The target was a SnoaL-like domain-containing protein. Its binding site lay along a helix near the N-terminus and took in neighbouring strands and part of another helix.

The target sequence was: MTTDNKNIVQGALTALVATGDVDALASLLSDDFVHHRPDATSKTKAEWLAAVGAALVPLGGMQVEIQHVLADGDHVVMHSKRRLPGAGPEIAVVDIWRLDEGLIAEAWEIIEPVTQAAANLTWWESADH

The binder, a nanobody of 117 residues, began as: QVQLAESGGGLVQPGGSLRLSCSASGGSVGIFYMGWYRQAPGKQRELVASILDFLEERTNYADSVKGRFTISRDNVEKRVYLEMNNLKPEDTAVYYCNAVQLFNQYWGQGTQVTVSS

Predicted starting complex, target first:
């Protein structure tokens, strides 16, 4: 089960990047798929697929270093470091995927740009130390 | 981080055959897509053949090589092969192994194939 879920997520993303076939990705999403964005907004299946399709060219050449791929029950977690193309920054990304009967039903994304990480650390680390 | 190593290139006469091999190593996740691209002098890199082994195996070939070239994969060894038959001078190029792992594309350093009398 968890191994199958890892393969579904990894294969779907690989197929999308390798072929650009957004319709094939769509067939692996449930009809009521929701993507929860880092800014606390959400996209429906159709909205998310449109955003993914629009991003394929401008994010071409993005470098990704996978730190962890974990699965437990219906959830798959991907933790990566990414360098955006051009003058884009390095970012840390966590993607969480929930599957239901072999379809991707829900996703969450957390993004932290490395350039802002020091400011975030001041929440519990004093600058006086 | 996936590392790719090609072998099998060389000089061959028109009508001859070659078999290219590419091995993939490294990386903590599966590799579902591997392929071969080629680049002749003054041209852009073009797809020759690819194999996507996800849910079901799918192969794709450039029209110019269909029926002459065959891509195959050994998933146990993380290796892909390109069998090239009935080679023509226009097949002369540097051939690059390609793999896609999630969002990353990886490329080998290339192996020269020269088809000449």
């Amino acid at each position: 089960m968890t191994t199958d879920n890892k393969n579904i997520v990894q294969g779907a993303l690989t197929a999308l990047v390798a072929t650009g076939d957004v319709d094939a990705l769509a067939s692996l999403l449930s009809d009521d798929f929701v993507h929860h964005r880092p800014d606390a907004t959400s996209k429906t299946k159709a909205e998310w697929l449109a955003a993914v399709g629009a991003a394929l060219v401008p994010l071409g050449g993005m470098q990704v270093e996978i730190q962890h791929v974990l699965a437990d029950g219906d959830h798959v977690v991907m933790h990566s470091k990414r360098r955006l193309p051009g003058a884009g920054p390095e970012i840390a990304v966590v993607d969480i995927w929930r599957l239901d009967e072999g379809l991707i039903a829900e996703a969450w994304e957390i993004i932290e740009p490395v350039t802002q990480a020091a400011a975030n650390l001041t929440w519990w680390e004093s600058a006086d130390h | 981080q996936v590392q790719l190593a090609e072998s099998g290139g060389g000089l061959v006469q028109p009508g001859g055959s070659l078999r290219l091999s590419c091995s993939a190593s490294g990386g903590s996740v599966g590799i579902f897509y591997m392929g071969w691209y080629r680049q002749a002098p003054g041209k852009q890199r073009e797809l020759v053949a690819s194999i996507l082994d996800f849910l079901e195996e799918r192969t794709n070939y450039a029209d110019s090589v269909k029926g002459r070239f065959t891509i195959s994969r050994d998933n146990v060894e993380k290796r892909v092969y390109l069998e090239m038959n009935n080679l023509k001078p226009e097949d002369t190029a540097v051939y690059y192994c390609n793999a896609v792992q999630l969002f990353n594309q990886y490329w080998g350093q290339g192996t020269q194939v020269t088809v000449s009398s």

All structures and binding effects here were computed, and none was tested by experiment. Residues are numbered sequentially along each chain, not by an antibody scheme.

At the outset, the nanobody's CDR1 loop placed Val29, Phe32 and Tyr33 along the target's first helix, joined by Leu52 and Phe54 from CDR2. In CDR3, Val100 rested on that helix, Leu102 and Phe103 bridged helix and strands, and Asn104 hydrogen-bonded to a strand's backbone. This design was the first lead, and each candidate was built on the current lead and compared with it.

The first candidate had isoleucine in place of Leu55 in CDR2 and tyrosine in place of Asn104, and it was a far poorer predicted binder. Leu55 had only grazed target Leu28, whereas Asn104 had lain against target Val64 and bonded to its backbone. Losing that bond may have mattered, but the complex could not be modelled reliably, and neither mutation was tested alone.

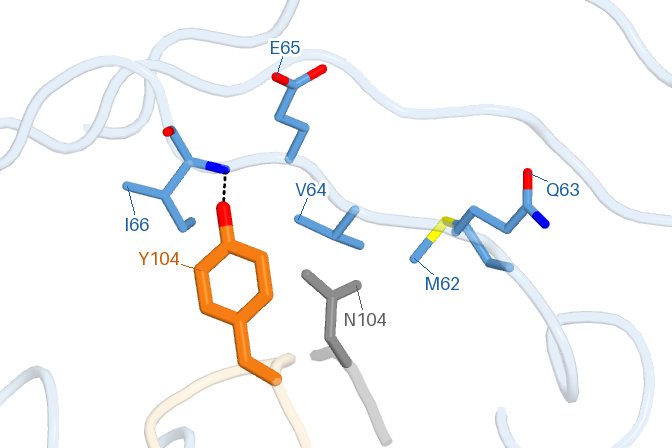
Tyrosine (orange) in place of Asn104 (gray), with target residues Met62 to Ile66 in blue. Dashes in these pictures mark polar contacts in a single prediction; the discussion ignores those that don't recur across predictions.

With methionine in place of Phe103, the design was inferior by the score. The phenyl ring had nestled among target Leu13, Met62, Val64 and Arg82. Methionine gave no dependable binding geometry, so we can only infer that this largely hydrophobic patch preferred a ring to a flexible chain.

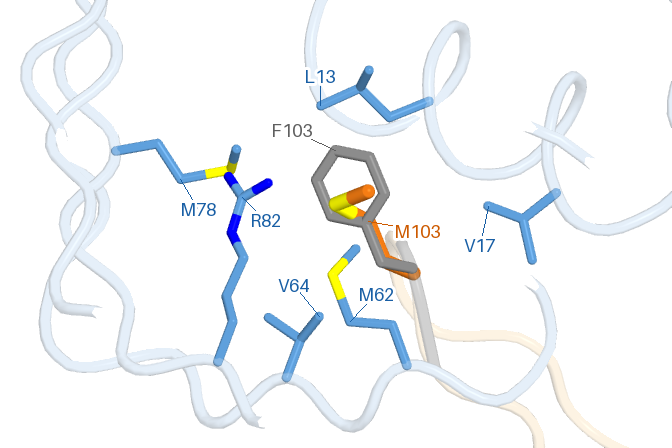
Methionine in place of Phe103, with target Leu13, Met62, Val64 and Arg82.

Histidine in place of Phe32 left predicted binding about the same. It kept the contacts with target Gln10, Gly11 and Thr14 but not Asn7, while binder Phe103 lost touch with target Met62. This fairly polar stretch of helix apparently accepted a more polar ring. The starting design remained the lead.

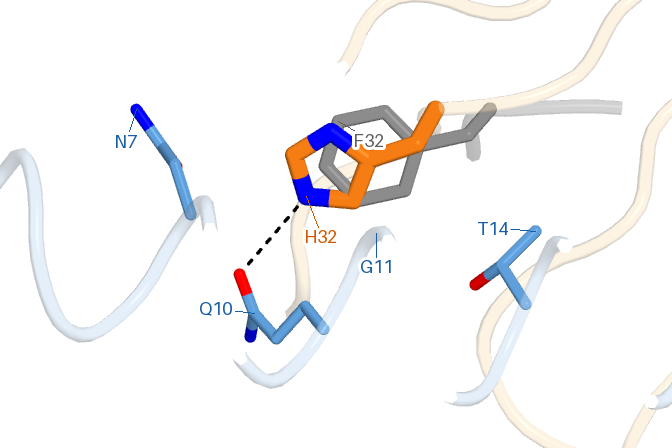
Histidine in place of Phe32, with target Asn7, Gln10, Gly11 and Thr14.

Next came valine in place of Leu102, and the modelled interface improved. Like leucine, valine touched target Gln10, Leu13, Ile66 and Met78 and made a backbone hydrogen bond to Thr14. Binder Phe103 shifted from target Met62 to Met78, while Val29 and Phe54 gave up some helix contact. Perhaps the shorter, branched side chain let CDR3 settle more comfortably. This candidate became the current lead.

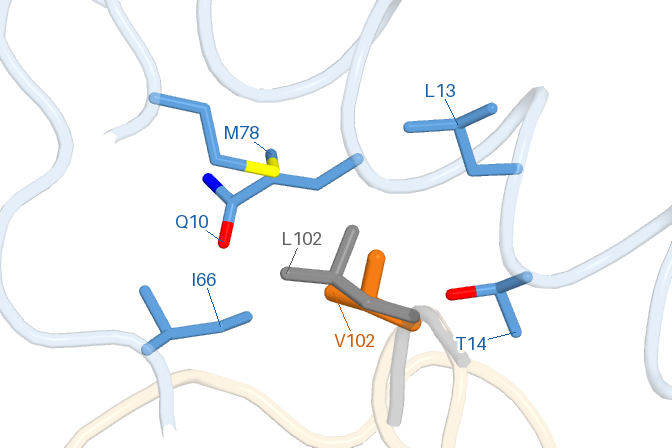
Valine in place of Leu102, with target Gln10, Leu13, Thr14, Ile66 and Met78.

Asparagine in place of Phe103 made a far poorer predicted binder. The ring had been meeting target Leu13, Val64, Met78 and Arg82, and no trustworthy complex emerged without it. A small polar amide was probably ill suited to those mostly greasy neighbours.

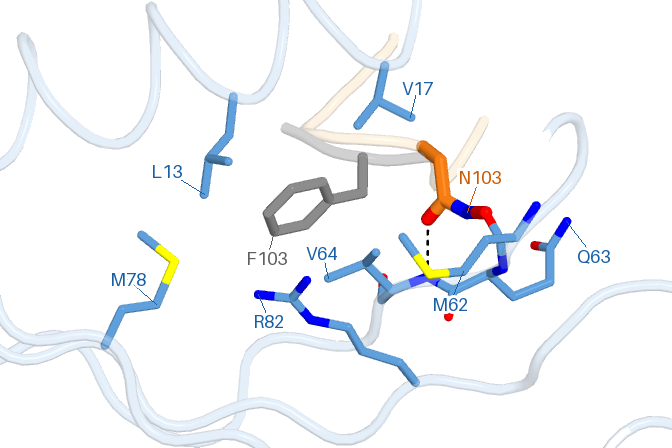
Asparagine in place of Phe103, with target Leu13, Val64, Met78 and Arg82.

Arginine in place of Gln105, in CDR3, proved superior by the score. Glutamine had hydrogen-bonded to the backbone of target Val17, and arginine reached that of Ala18 as well. Its long side chain, rich in hydrogen-bond donors, plausibly suited carbonyls exposed at the helix's end. Arg105 joined Val102 in the lead.

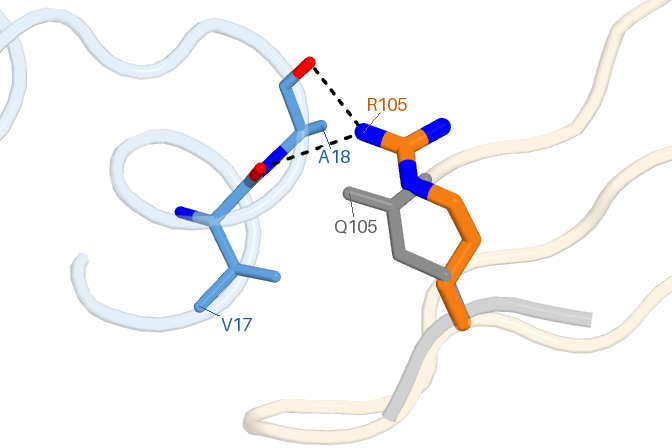
Arginine in place of Gln105, with target Val17 and Ala18.

The modelled interface deteriorated with serine in place of Tyr33. Tyrosine had leaned on target Ala18, while serine merely brushed Thr14 and Ala18, probably being too short to cover that part of the helix.

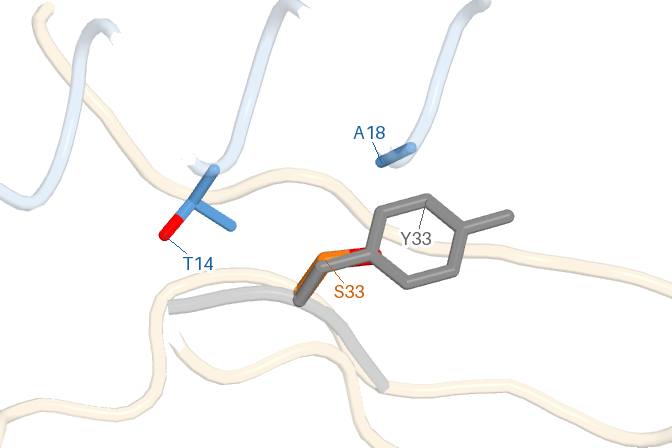
Serine in place of Tyr33, with target Thr14 and Ala18.

A candidate with tryptophan in place of Phe103 was roughly level with the current lead and was not kept. The larger ring retained target Leu13 and Val64 and exchanged Met78 and Arg82 for Val17. Set beside methionine and asparagine, this suggested a preference for a large aromatic side chain.

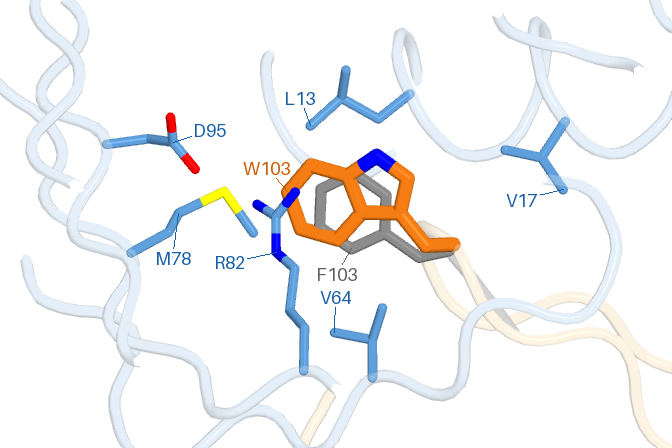
Tryptophan in place of Phe103, with target Leu13, Val17, Val64 and Met78.

Tyrosine in place of Phe54 made little difference by the score, and the lead stood. Phenylalanine had covered target Ile8, Gly11, Ala12 and Leu28, but tyrosine held only Gly11 and Leu28. The contacts did not explain why that loss was tolerated.

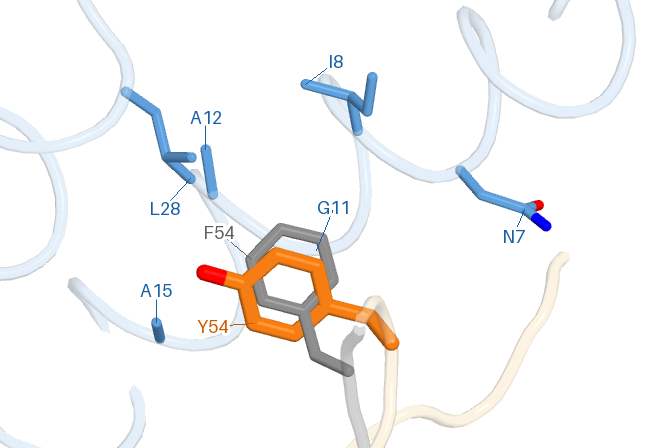
Tyrosine in place of Phe54, with target Ile8, Gly11, Ala12 and Leu28.

Leucine in place of Val29, together with valine in place of Glu57 in CDR2, gave a better predicted binder. Val29 had been touching target Ile66, and leucine extended to Val69 too. Position 57 had no lasting contact before or after. Elsewhere, binder Phe103 gained target Ile66, while Leu52 and Asn104 lost their packing against target Ala15 and Val64, respectively. Wider hydrophobic coverage of the strands may have helped, but neither mutation could be credited alone. Both were carried forward.

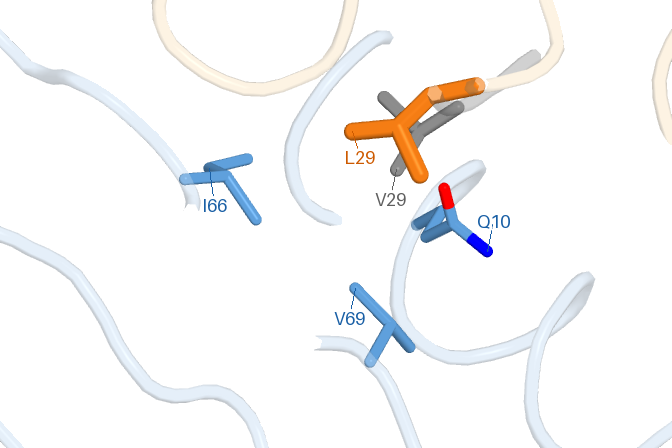
Leucine in place of Val29, with target Gln10, Ile66 and Val69.

With lysine in place of Leu29 and leucine in place of Phe32, predicted binding was essentially unchanged. Lysine let go of target Ile66 and Val69, and Leu32 only skimmed Gly11 and Thr14, though binder Leu52 regained target Ala15. Why the thinner CDR1 contact cost so little was unclear. The lead stayed as it was.

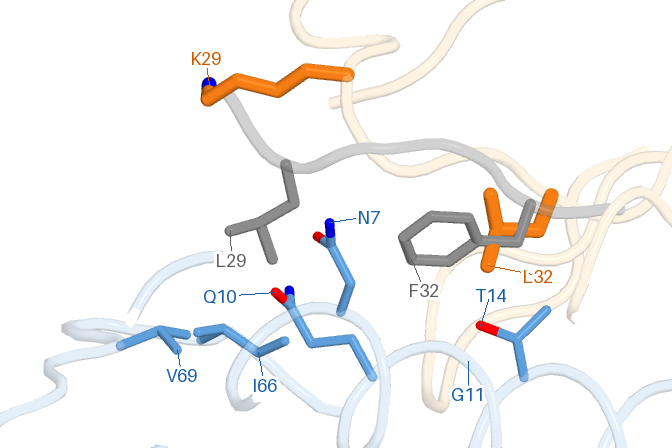
Lysine and leucine in place of Leu29 and Phe32, with target Gly11, Thr14, Ile66 and Val69.

Isoleucine in place of Leu29, paired with alanine in place of Tyr33, was far inferior by the score. Isoleucine kept target Ile66 but traded Val69 for Gln10, and alanine hardly reached Thr14 or Ala18. Binder Phe103 lost target Ile66, although Leu52 and Asn104 recovered their packing. The earlier serine result made the missing tyrosine a likely contributor, without clearing the isoleucine.

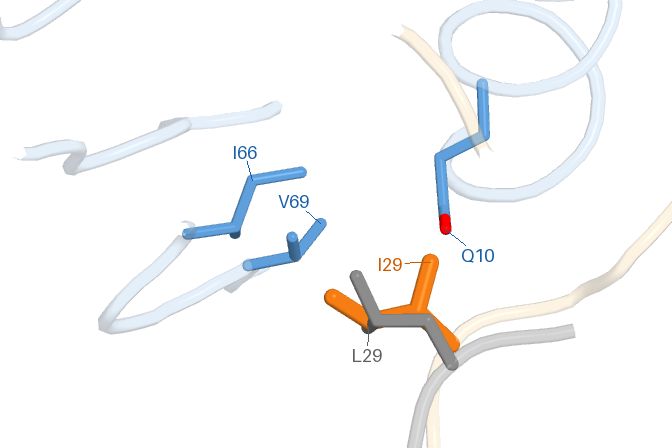
Isoleucine in place of Leu29, with target Gln10, Ile66 and Val69.

Glutamine in place of Arg105, a reversion, produced a poorer predicted binder. The hydrogen bonds to the backbone of target Val17 and Ala18 gave way to a faint touch on Val17, supporting the earlier reading of arginine's role.

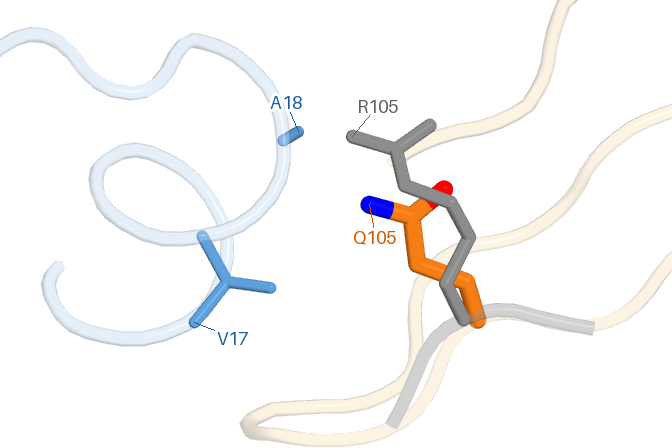
Glutamine in place of Arg105, with target Val17 and Ala18.

With isoleucine in place of both Phe32 and Phe54, the modelled interface deteriorated. Position 32 lost only target Asn7. Position 54, which had spanned target Asn7, Ile8, Gly11, Ala12 and Leu28, kept just Gly11, while binder Leu55 picked up target Ile8. A flat ring may lie better over small glycine and alanine residues, but the mutations' effects could not be separated.

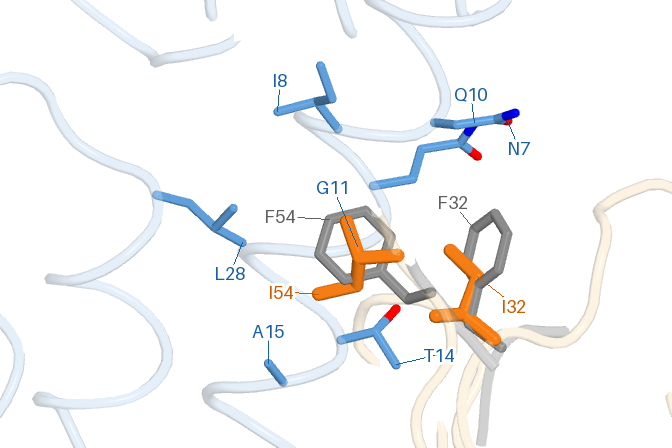
Isoleucines in place of Phe32 and Phe54, with target Asn7, Ile8, Gly11 and Leu28.

Isoleucine in place of Val100 was inferior by the score. It met the same target residues, Thr14, Val17 and Ala18, yet binder Arg105 lost its hydrogen bonds to the target backbone. The extra bulk may have nudged the arginine away.

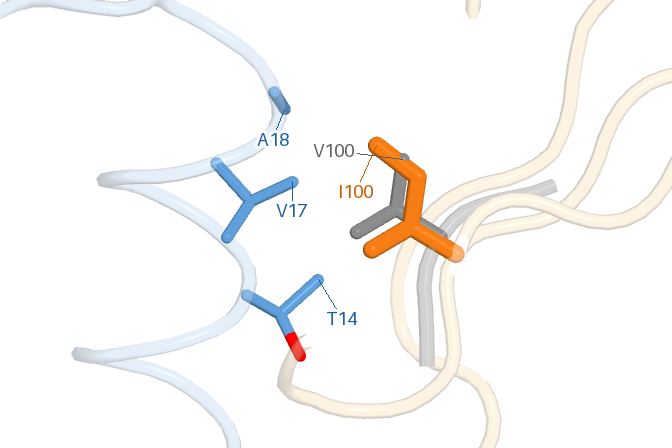
Isoleucine in place of Val100, with target Thr14, Val17 and Ala18.

Serine in place of Leu52 yielded a poorer predicted binder. Leucine had made only glancing contact with target Thr14 and Ala15, and serine made none that persisted. So small a loss hardly explained the result, though leucine may have supported neighbouring binder side chains.

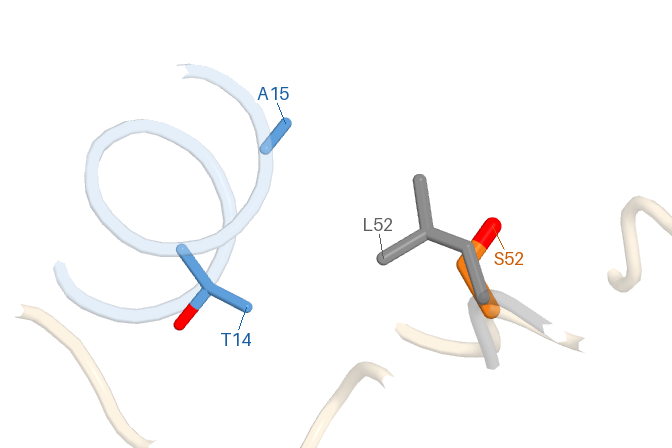
Serine in place of Leu52, with target Thr14 and Ala15.

The best design overall therefore carried leucine in place of Val29, valine in place of Glu57, valine in place of Leu102 and arginine in place of Gln105. It was a far better predicted binder than the starting nanobody, with a confidently modelled interface.

Its sequence was: QVQLAESGGGLVQPGGSLRLSCSASGGSLGIFYMGWYRQAPGKQRELVASILDFLEVRTNYADSVKGRFTISRDNVEKRVYLEMNNLKPEDTAVYYCNAVQVFNRYWGQGTQVTVSS

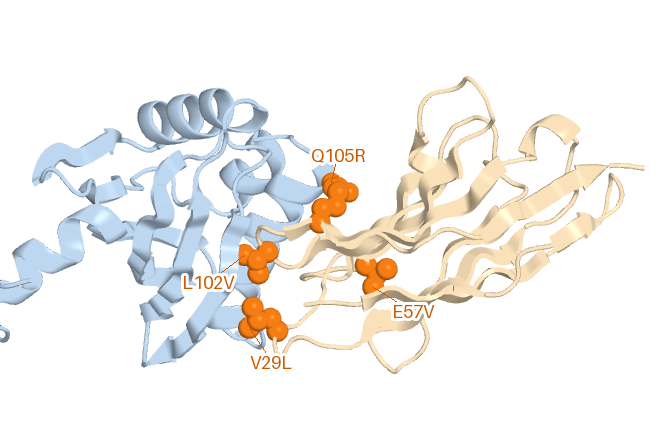
The final complex, with the target pale blue, the binder pale orange and the mutated side chains as orange spheres.

So what did this target want from a binder? In CDR3, the predictions favored compact valines at 100 and 102, a large aromatic at 103 between helix and strands, and arginine at 105 to bond with the backbone of target Val17 and Ala18. Asn104 added a bond to the backbone of target Val64, though its worth was never isolated. Along the helix, the models favored the binder's Tyr33 and Leu52 and, less certainly, an aromatic at 54. Position 32 was more forgiving, and the benefit of Leu29 was seen only alongside Val57.

The predictions argued against a flexible or small polar side chain at 103, against small residues at 33 or 52, and against extra bulk at 100, where a mutation could keep its own contacts and still cost a neighbour its hydrogen bonds.